# Interface edits in a minibinder against an Up-regulated in Daf-2 domain-containing protein

The target is an Up-regulated in Daf-2 domain-containing protein from Pseudomonadota.

Target sequence: MIDKGKYIEDVNDEVTEFITTHTGHVSFKNGWGEDISSLTVRHRRSNDPGEEEIKAVYNIPSGKEIKVMDFTYETGAGSSFDYWWIKFITNSGKEYQIKDNFYCSVSSSDDGNVKLRVDGADKKLYVTFSHSSSCQVSISSS

Starting binder sequence: QAKLTEEELKILIKIVKKMSKKEKIELLRILRPMLQELALKEQKGEDKKKISQQRVRVEQIMKVVIEVLKQ

Backbone model:
């Protein structure tokens, strides 16, 4: 009784989802090797300034992991992509950032927790998801 | 210029409105992987001007299809 039209629709419906909206959570780990006096994190859907979340966090000791913000992301055929940007200032007063609008999208298989980590030895930002592949981008002084 | 003119946008909206829901969703399934590939190429710095223009154009078309589907 369970195999009627539902079974046929399930086989043909694997890509029918248009847009699903999700709430994600961003965390940040300071692997820079110095204390951070301020950090700004920005997320954008599809490189659109009108569709962004932005948050500043202060006084992040070396090695510390903190919660930054919630954000909205989408999955499905019509879904937007996720773009990131960060800037941080160390207690020594040096300012660092990544390129503007760094593409790194959350997938439908992910749980919505996005872990950001800066690494002072690598001079890179790492973006890690629960399932999909991580991204990385160089950090430069500004 | 990468962005559609106002006239081009009006024509695109009329065309998309005549498409069935199934056709609109299938168009998105074609465009989304294209947009993803362009975003990755743009990030790598490949032919930045040409790739950026293509990305903006594809993104605009997708936005029109999405907006019509939401109505």
């Amino acid at each position: 009784m369970i195999d009627k039209g539902k079974y046929i629709e399930d086989v043909n419906d694997e890509v029918t989802e248009f847009i699903t909206t999700h709430t994600g959570h961003v965390s940040f780990k300071n692997g820079w090797g110095e204390d951070i006096s301020s950090l700004t994190v920005r997320h954008r859907r599809s490189n659109d300034p009108g569709e962004e979340e932005i948050k500043a966090v202060y006084n992040i000791p070396s090695g510390k992991e903190i919660k930054v913000m919630d954000f909205t992301y989408e999955t499905g055929a019509g879904s937007s992509f996720d773009y990131w940007w960060i800037k941080f200032i160390t207690n020594s007063g040096k300012e660092y950032q990544i390129k503007d609008n760094f593409y790194c999208s959350v997938s439908s298989s992910d749980d919505g927790n996005v872990k950001l980590r800066v690494d002072g030895a690598d001079k890179k930002l790492y973006v890690t998801f629960s399932h999909s592949s991580s991204c990385q981008v160089s950090i430069s002084s500004s | 210029q990468a962005k559609l003119t106002e006239e081009e946008l009006k024509i695109l909206i009329k065309i998309v409105k005549k498409m069935s829901k199934k056709e609109k969703i299938e168009l998105l399934r074609i465009l989304r992987p294209m947009l993803q590939e362009l975003a990755l190429k743009e990030q790598k710095g490949e032919d930045k001007k040409k790739i950026s223009q293509q990305r903006v154009r594809v993104e605009q078309i997708m936005k029109v299809v999405i907006e019509v589907l939401k109505q």

All structures and binding outcomes described here are predicted by computation, and none has been measured.

## Helix 3 at target F18 and G78

The first variant carries I66Y, in helix 3 of the binder, where the original isoleucine rests against target F18 and G78. One would expect this variant to bind the target far more weakly than the starting design. The prediction finds no reliable placement for the binder, so no new contacts can be assigned. A plausible reading is that tyrosine is too bulky or too polar for this site. The starting design remains the current lead.

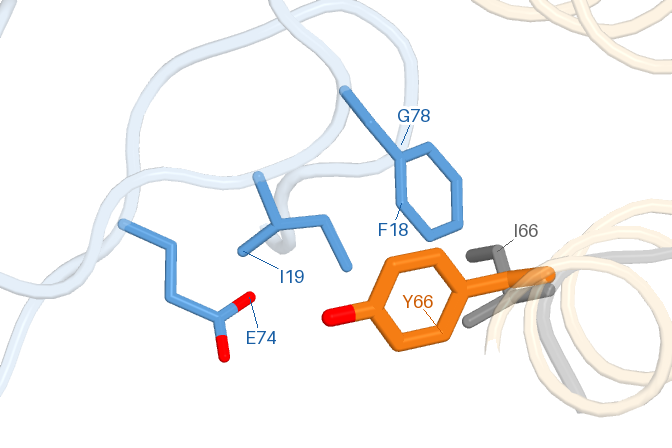
The I66Y variant laid onto the earlier design's pose, with the old side chain in gray, the new one in orange and target F18, I19, E74 and G78 in blue. Throughout, dashed lines are the polar contacts of just the one model drawn; the text counts only contacts that most of the models share.

I66F replaces the same isoleucine, beside target F18 and G78, with a ring that lacks the hydroxyl. This edit seems to diminish predicted affinity sharply, and it is dropped. Again, no dependable complex emerges. Since phenylalanine is nonpolar, the size and flat shape of the ring are a likelier problem than polarity.

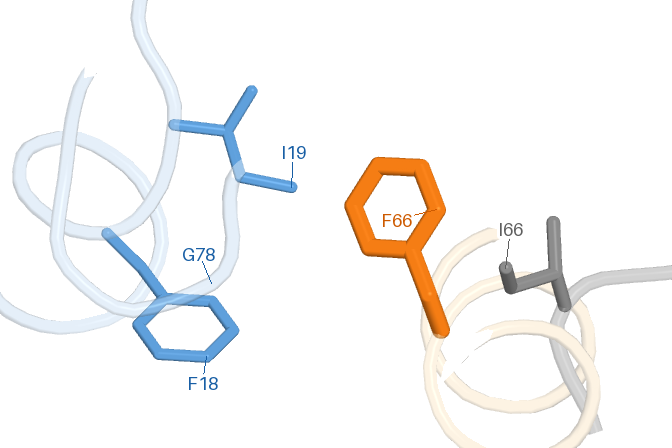
Binder edit I66F with target F18, I19 and G78.

## Helix 2 at target F102 and Y103

A39G removes the methyl group with which binder A39, in helix 2, touches target Y103. The takeaway is that predicted binding deteriorates severely, so alanine stays. The binder cannot be placed with confidence. Glycine both gives up a nonpolar contact and makes a helix less stable, and either effect could be responsible.

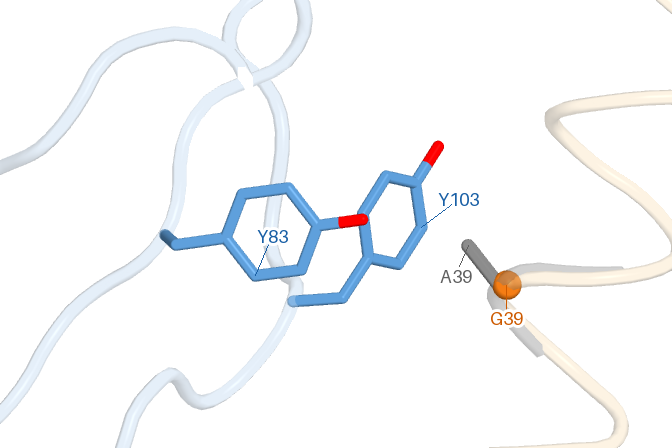
The A39G variant laid onto the earlier design's pose, with target Y83 and Y103.

One helical turn along, Q43N shortens a binder side chain that lies against target F102 and Y103 and hydrogen-bonds to the Y103 backbone. It seems from the prediction that this variant binds more strongly than the current lead, and Q43N is carried forward.

Asparagine keeps the contacts that glutamine made. Elsewhere, binder Q36 gains packing against target Y103, and binder E59 meets target S46. Binder L28 loses touch with target A77, while binder R29 and R32 give up hydrogen bonds to the backbone of target V15 and G76, respectively. The shorter amide may let this part of helix 2 settle more closely around target Y103.

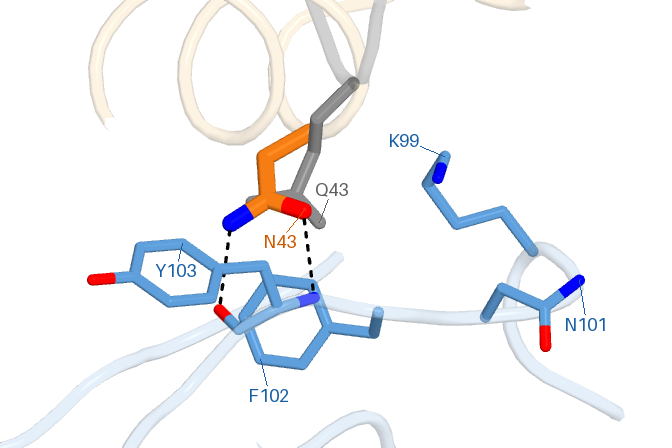
Binder edit Q43N with target K99, N101, F102 and Y103.

N43S shortens that side chain again, removing the amide that sits at target F102 and Y103. In this variant, modelled recognition of the target is much poorer than in the current lead, which keeps asparagine. Serine still touches target F102 and forms a backbone hydrogen bond with target K99, but it neither packs against nor bonds to target Y103. The binder shifts, separating its Q36 from the target Y103 packing surface and its I66 from target F18. Serine is probably too short to hold the arrangement that asparagine supports.

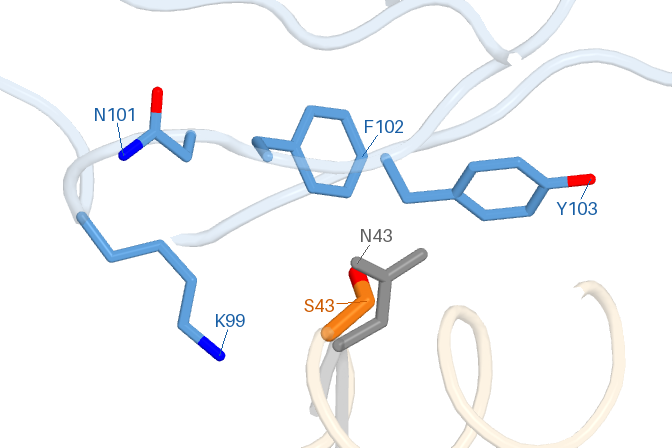
Binder edit N43S with target K99, N101, F102 and Y103.

## Helix 2 at target V15 and F18

L28D puts a carboxylate in place of a helix 2 leucine that leans on target F18. One would expect the variant to bind far more weakly than the current lead, and the edit is discarded. No trustworthy bound arrangement is found. Aspartate is costly to shield from water and is a poorer helix former than leucine, so it may disturb the interface, the binder's fold or both.

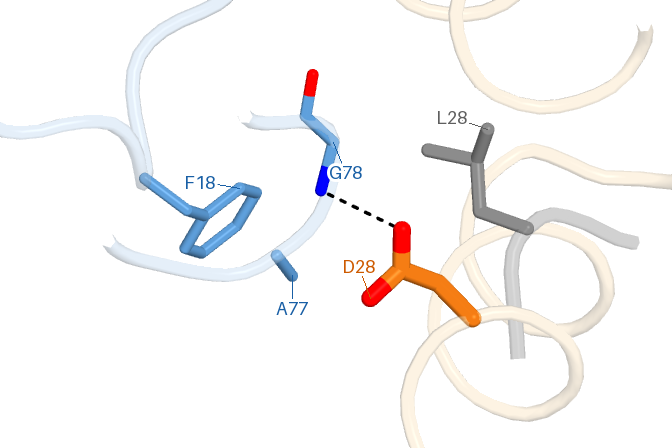
Binder edit L28D with target F18, A77 and G78.

I25L, a turn earlier in helix 2, moves the branch point of a side chain that touches target V15. The edit seems to enhance predicted affinity, and it joins Q43N in the current lead. The leucine contacts target F18 in place of V15. Branching farther from the backbone may help it reach the aromatic ring, and leucine also tends to suit a helix better than isoleucine.

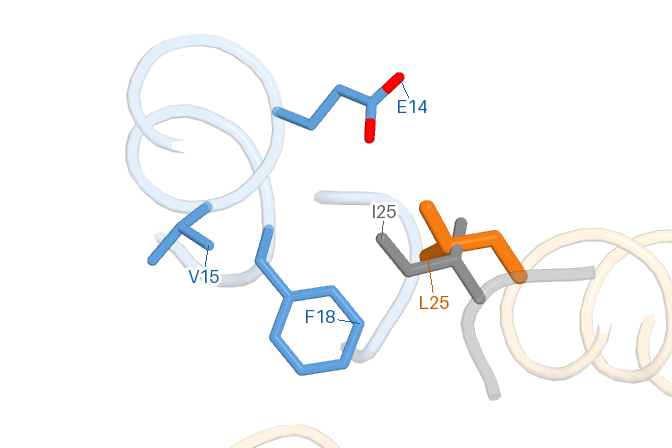
Binder edit I25L with target E14, V15 and F18.

## The target loops around S46 and G78

R32E and E59L are made together. Binder R32, in helix 2, hydrogen-bonds to the backbone of target A77 and S79 and to the S79 side chain, and it lies against target F81. Binder E59, in helix 3, touches target S46. The takeaway for this pair is that computed binding deteriorates greatly, and neither edit is kept.

The variant has no well-defined position on the target. Glutamate cannot donate hydrogen bonds as arginine does, which makes R32E a natural suspect, but its effect cannot be separated from that of E59L.

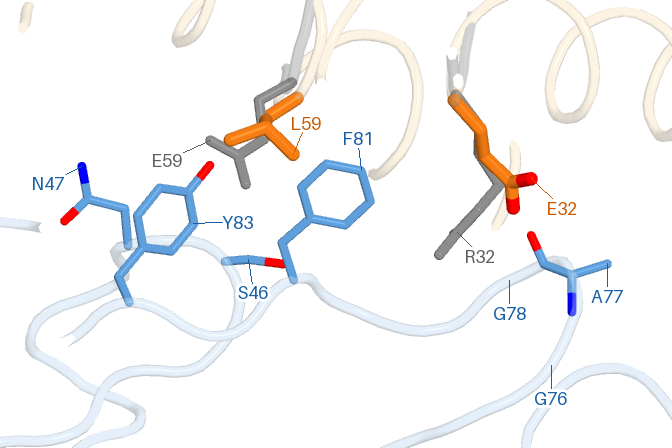
The R32E and E59L variant laid onto the earlier design's pose, with target S46, N47, G76, A77, G78, F81 and Y83.

M62D and I66R introduce charges into helix 3. Binder M62 has no stable contact with the target, while binder I66 rests on target F18 and G78. It seems from the prediction that this variant binds much less strongly than the current lead, which is retained.

Binder D62 also makes no lasting contact. Binder R66 trades the nonpolar packing for a hydrogen bond to target S46, and binder R32 loses its bond to the target A77 backbone. The new polar contact may be poor compensation for leaving target F18, although the aspartate could also unsettle the helix.

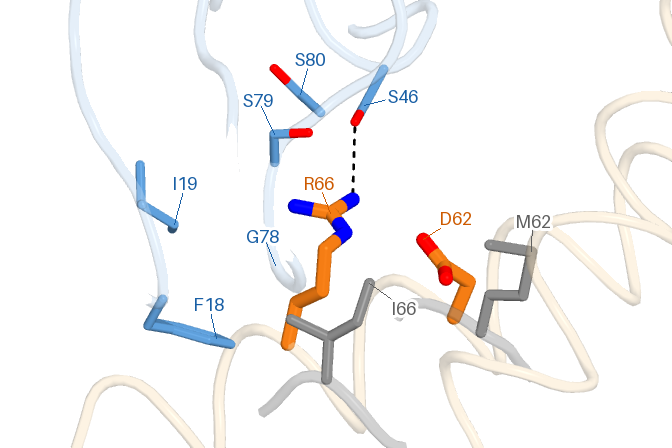
Binder edits I66R and M62D with target F18, I19, S46, G78, S79 and S80.

I66Y is next made in the design carrying I25L and Q43N, where the isoleucine still meets target F18 and G78. Predicted recognition of the target is poorer than in the current lead, so isoleucine stays. This time the penalty is smaller and a complex can be modelled. Tyrosine moves over to target I19, and a hydrogen bond from binder K21 to the target V11 backbone is lost. This supports the inference that the site beside target F18 and G78 fits a compact aliphatic group better than a ring.

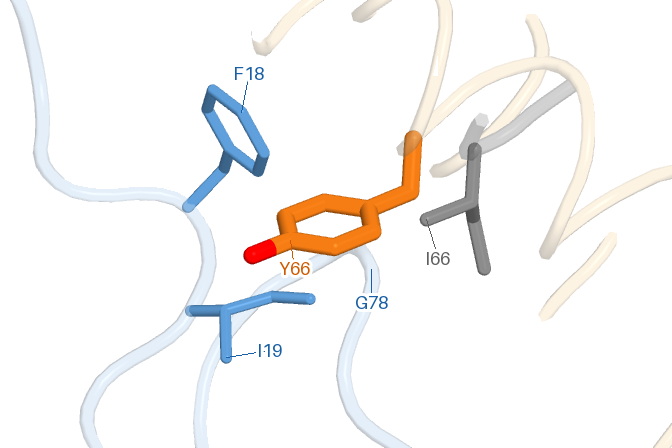
Binder edit I66Y with target F18, I19 and G78.

## Around target F81, Y83 and Y103

A39V enlarges the helix 2 alanine that touches target Y103, and the accompanying R55I replaces a helix 3 arginine that only grazes target N47 and Y83. One would expect this variant to bind far more weakly than the current lead, and both edits are dropped.

Binder V39 reaches target F81, Y83 and Y103, binder I55 makes no consistent contact, and binder E42 gains a salt bridge with target K99. However, binder Q36 stops packing against target Y103, and binder K21 and R32 lose their bonds to the backbone of target V11 and A77. Valine may wedge the helix away from its preferred position despite touching more rings, but R55I could also contribute.

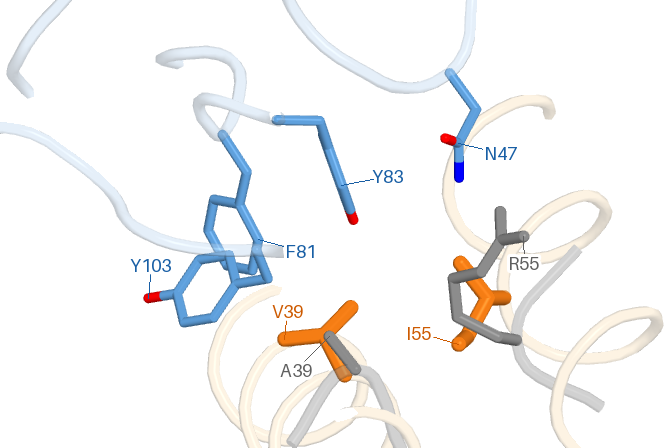
Binder edits A39V and R55I with target N47, F81, Y83 and Y103.

E59K and K70S both fall in helix 3, where binder E59 touches target S46 and binder K70 brushes target I19. The pair seems to leave predicted affinity intact, and the current lead is unchanged.

Binder K59 still meets target S46, and binder S70 lightly contacts target F18. The binder shifts so that its R32 packs against target S79 but loses the bond to target A77, while its K21 loses the bond to target V11 and its L25 leaves target F18. A negative charge at binder position 59 appears dispensable, unless the two edits offset each other.

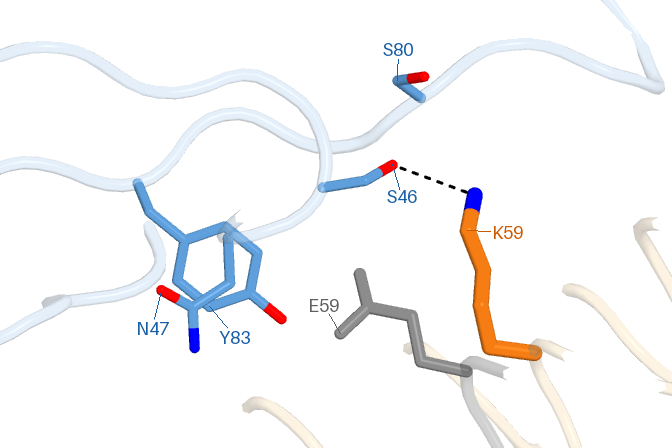
Binder edit E59K with target S46, N47, S80 and Y83.

Q36R alters a helix 2 glutamine that lies across target F81 and Y103 and hydrogen-bonds to the latter. The takeaway is that predicted binding holds steady, and the edit is not adopted. Arginine keeps the packing against these rings without the hydrogen bond, and binder K21 loses its bond to target V11. Covering the aromatic surface may matter more at this position than the polar interaction.

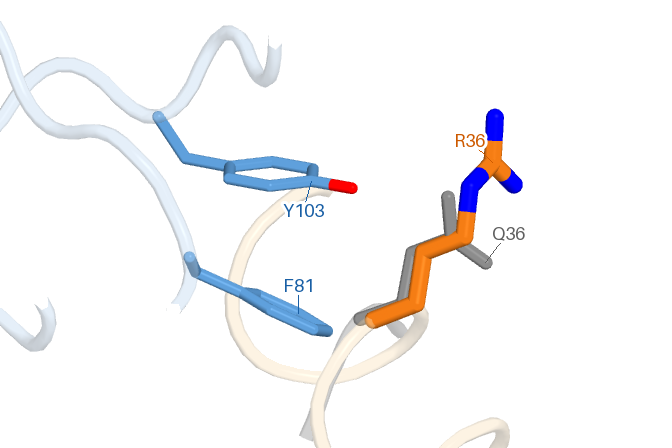
Binder edit Q36R with target F81 and Y103.

Q36E makes the same neighbor of target F81 and Y103 acidic, while E59S shortens the binder residue at target S46. It seems that this variant, as modelled, binds about as strongly as the current lead, which stays in place.

Binder E36 preserves the packing and the hydrogen bond of glutamine, whereas binder S59 has no persistent contact. The bonds from binder K21 and R32 to the backbone of target V11 and A77 disappear again, suggesting that neither is essential. Binder position 36 appears to accept either charge if the side chain can lie across the rings.

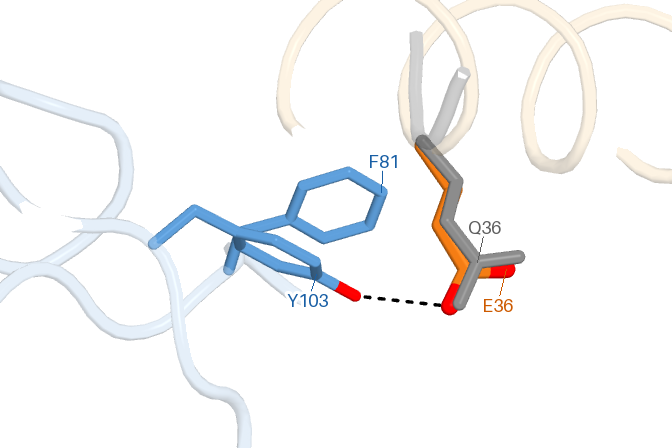
Binder edit Q36E with target F81 and Y103.

L35I and N43D are combined in helix 2. Binder L35 rests on target F81, and binder N43 contacts target F102 and Y103, with a bond to the Y103 backbone. In this variant, computed recognition of the target is much poorer than in the current lead, and neither edit is retained.

Binder I35 still touches target F81. Binder D43 keeps the F102 contact and backbone bond and adds a salt bridge to target K99, but no longer packs against target Y103. Binder Q36 also loses its hold on that tyrosine, binder K21 loses its bond to target V11, and binder R32 gains packing against target A77. Loosening around target Y103 probably outweighs the salt bridge, though neither edit can be blamed alone.

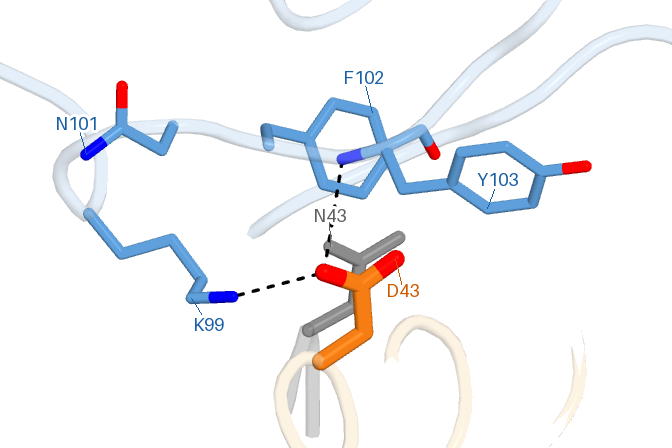
Binder edit N43D with target K99, N101, F102 and Y103.

## Helix 3 near target F18 and I19

M62L changes a helix 3 methionine that has no stable target contact, and K70S trims the binder lysine that skims target I19. One would expect this variant to bind more tightly than the current lead, and both edits are carried forward.

Binder L62 still makes no lasting contact, and binder S70 only grazes target F18 and I19, so local contacts do not explain the gain. The larger changes are in helix 2, where binder K21 now packs against target I8 and binder K22 takes over the bond to the target V11 backbone. Binder L25 meets target D10, and both it and binder L28 leave target F18. Altered packing between the binder's helices is one possible cause. K70S appeared earlier only alongside E59K, so neither edit is isolated.

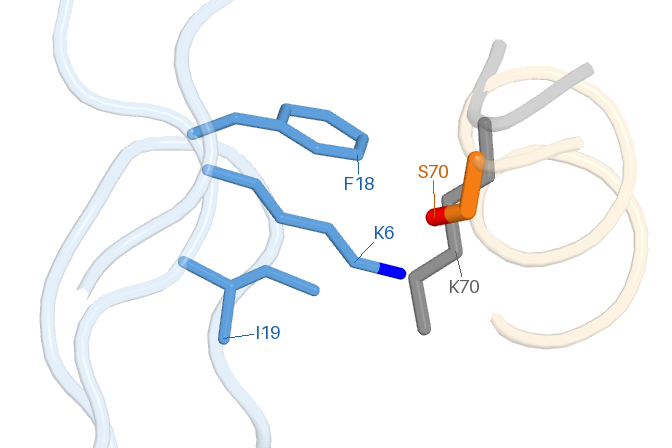
Binder edit K70S with target K6, F18 and I19.

## The target segment from S79 to Y83

R32Y and R55K replace an arginine in each of helices 2 and 3. In the current lead, binder R32 hydrogen-bonds to the backbone and side chain of target S79 and lies against target F81, while binder R55 rests on target Y83. The pair seems to diminish predicted affinity severely and is discarded.

No reliable complex is obtained. A rigid tyrosine probably cannot reproduce the way arginine reaches into the target loop. Both variants that remove binder R32 lose a defined placement, although each carries a second edit.

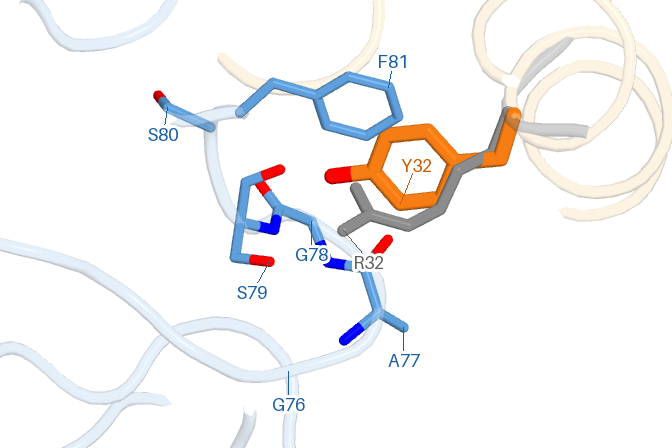
Binder edit R32Y, with the variant laid onto the earlier design's pose, beside target G76, A77, G78, S79, S80 and F81.

## Helix 3 and the start of helix 2

V65K places a charge at a helix 3 position where valine has no consistent contact with the target. The takeaway is that modelled binding deteriorates greatly, so valine stays.

Lysine does not engage the target either. Binder R32 gains packing and a backbone bond at target A77, but binder K21, K22 and L25 lose their contacts with target I8, V11 and D10, respectively. The valine may help hold the helices together, in which case a lysine could displace the start of helix 2 indirectly.

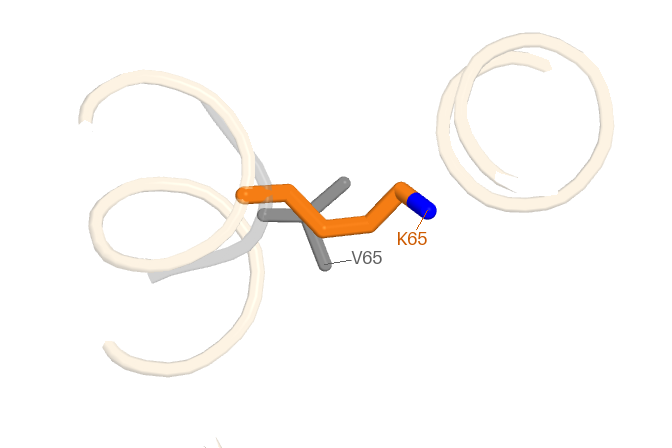
Binder edit V65K, with no target residue close enough to be drawn.

L25I restores isoleucine at the helix 2 position that now touches target D10. It comes with K63Y, which replaces a helix 3 lysine that contacts target S46 and forms a salt bridge with target D48. It seems from the prediction that this variant binds much less strongly than the current lead, and both edits are dropped.

Binder I25 touches target I8 and D10, while binder Y63 keeps the contact with target S46 but cannot form the salt bridge. Binder R55 moves from target Y83 to N47, and binder K22 loses its bond to target V11. Both the lost charge pair and the reversal of the favorable I25L edit may contribute.

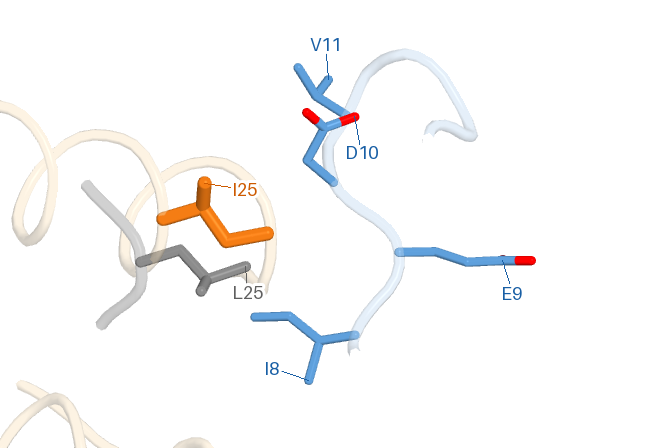
Binder edit L25I with target I8, E9, D10 and V11.

## The whole interface

The best design overall carries I25L, Q43N, M62L and K70S. It is predicted to bind far better than the starting design, and its interface is modelled with confidence.

Final binder sequence: QAKLTEEELKILIKIVKKMSKKEKLELLRILRPMLQELALKENKGEDKKKISQQRVRVEQILKVVIEVLSQ

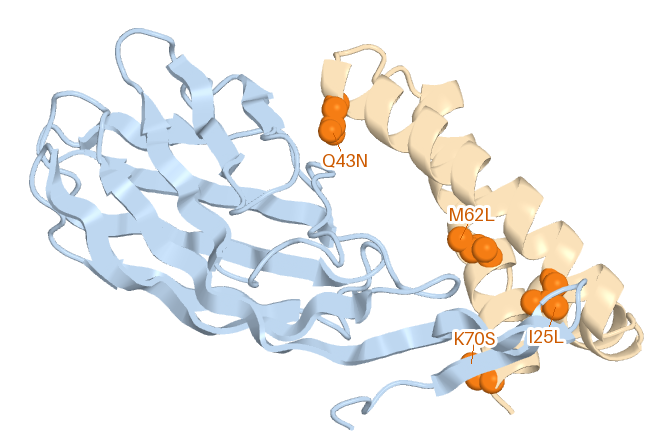
The whole final complex, with the target in pale blue, the binder in pale orange and the side chains changed by I25L, Q43N, M62L and K70S as orange spheres.

The predictions favor a binder whose helix 2 lies closely over target F81, F102 and Y103, using binder L35, Q36, A39, L40 and N43. Asparagine is preferred to glutamine or serine at binder position 43, and alanine to glycine at 39. Position 36 accepts a fairly long side chain of varied charge, but every variant with a defined complex that lost its packing against target Y103 fares much worse. Arginine appears preferred at binder position 32, where it bonds to target S79. At the start of the helix, leucine is favored at position 25, and binder K21 and K22 engage the target from I8 to V11, including a salt bridge from K21 to target E9.

On helix 3, the predictions favor a compact aliphatic residue, isoleucine, at binder position 66 against target F18 and G78, with binder L69 covering target I8 and F18. Lysine at binder position 63, opposite target D48, is probably worth keeping. Binder R55 and E59 meet target Y83, though position 59 appears tolerant. Binder positions 62 and 65 are nonpolar in the best design despite having no stable target contact.

The predictions disfavor aromatic rings at binder position 66, glycine at 39, aspartate at 28 and lysine at 65. Less certainly, because the edits came in pairs, they disfavor replacing binder R32, enlarging binder A39 or charging positions 43, 62 and 66. They favor preserving the close fit around target Y103 and F18 over adding a hydrogen bond or salt bridge at its expense.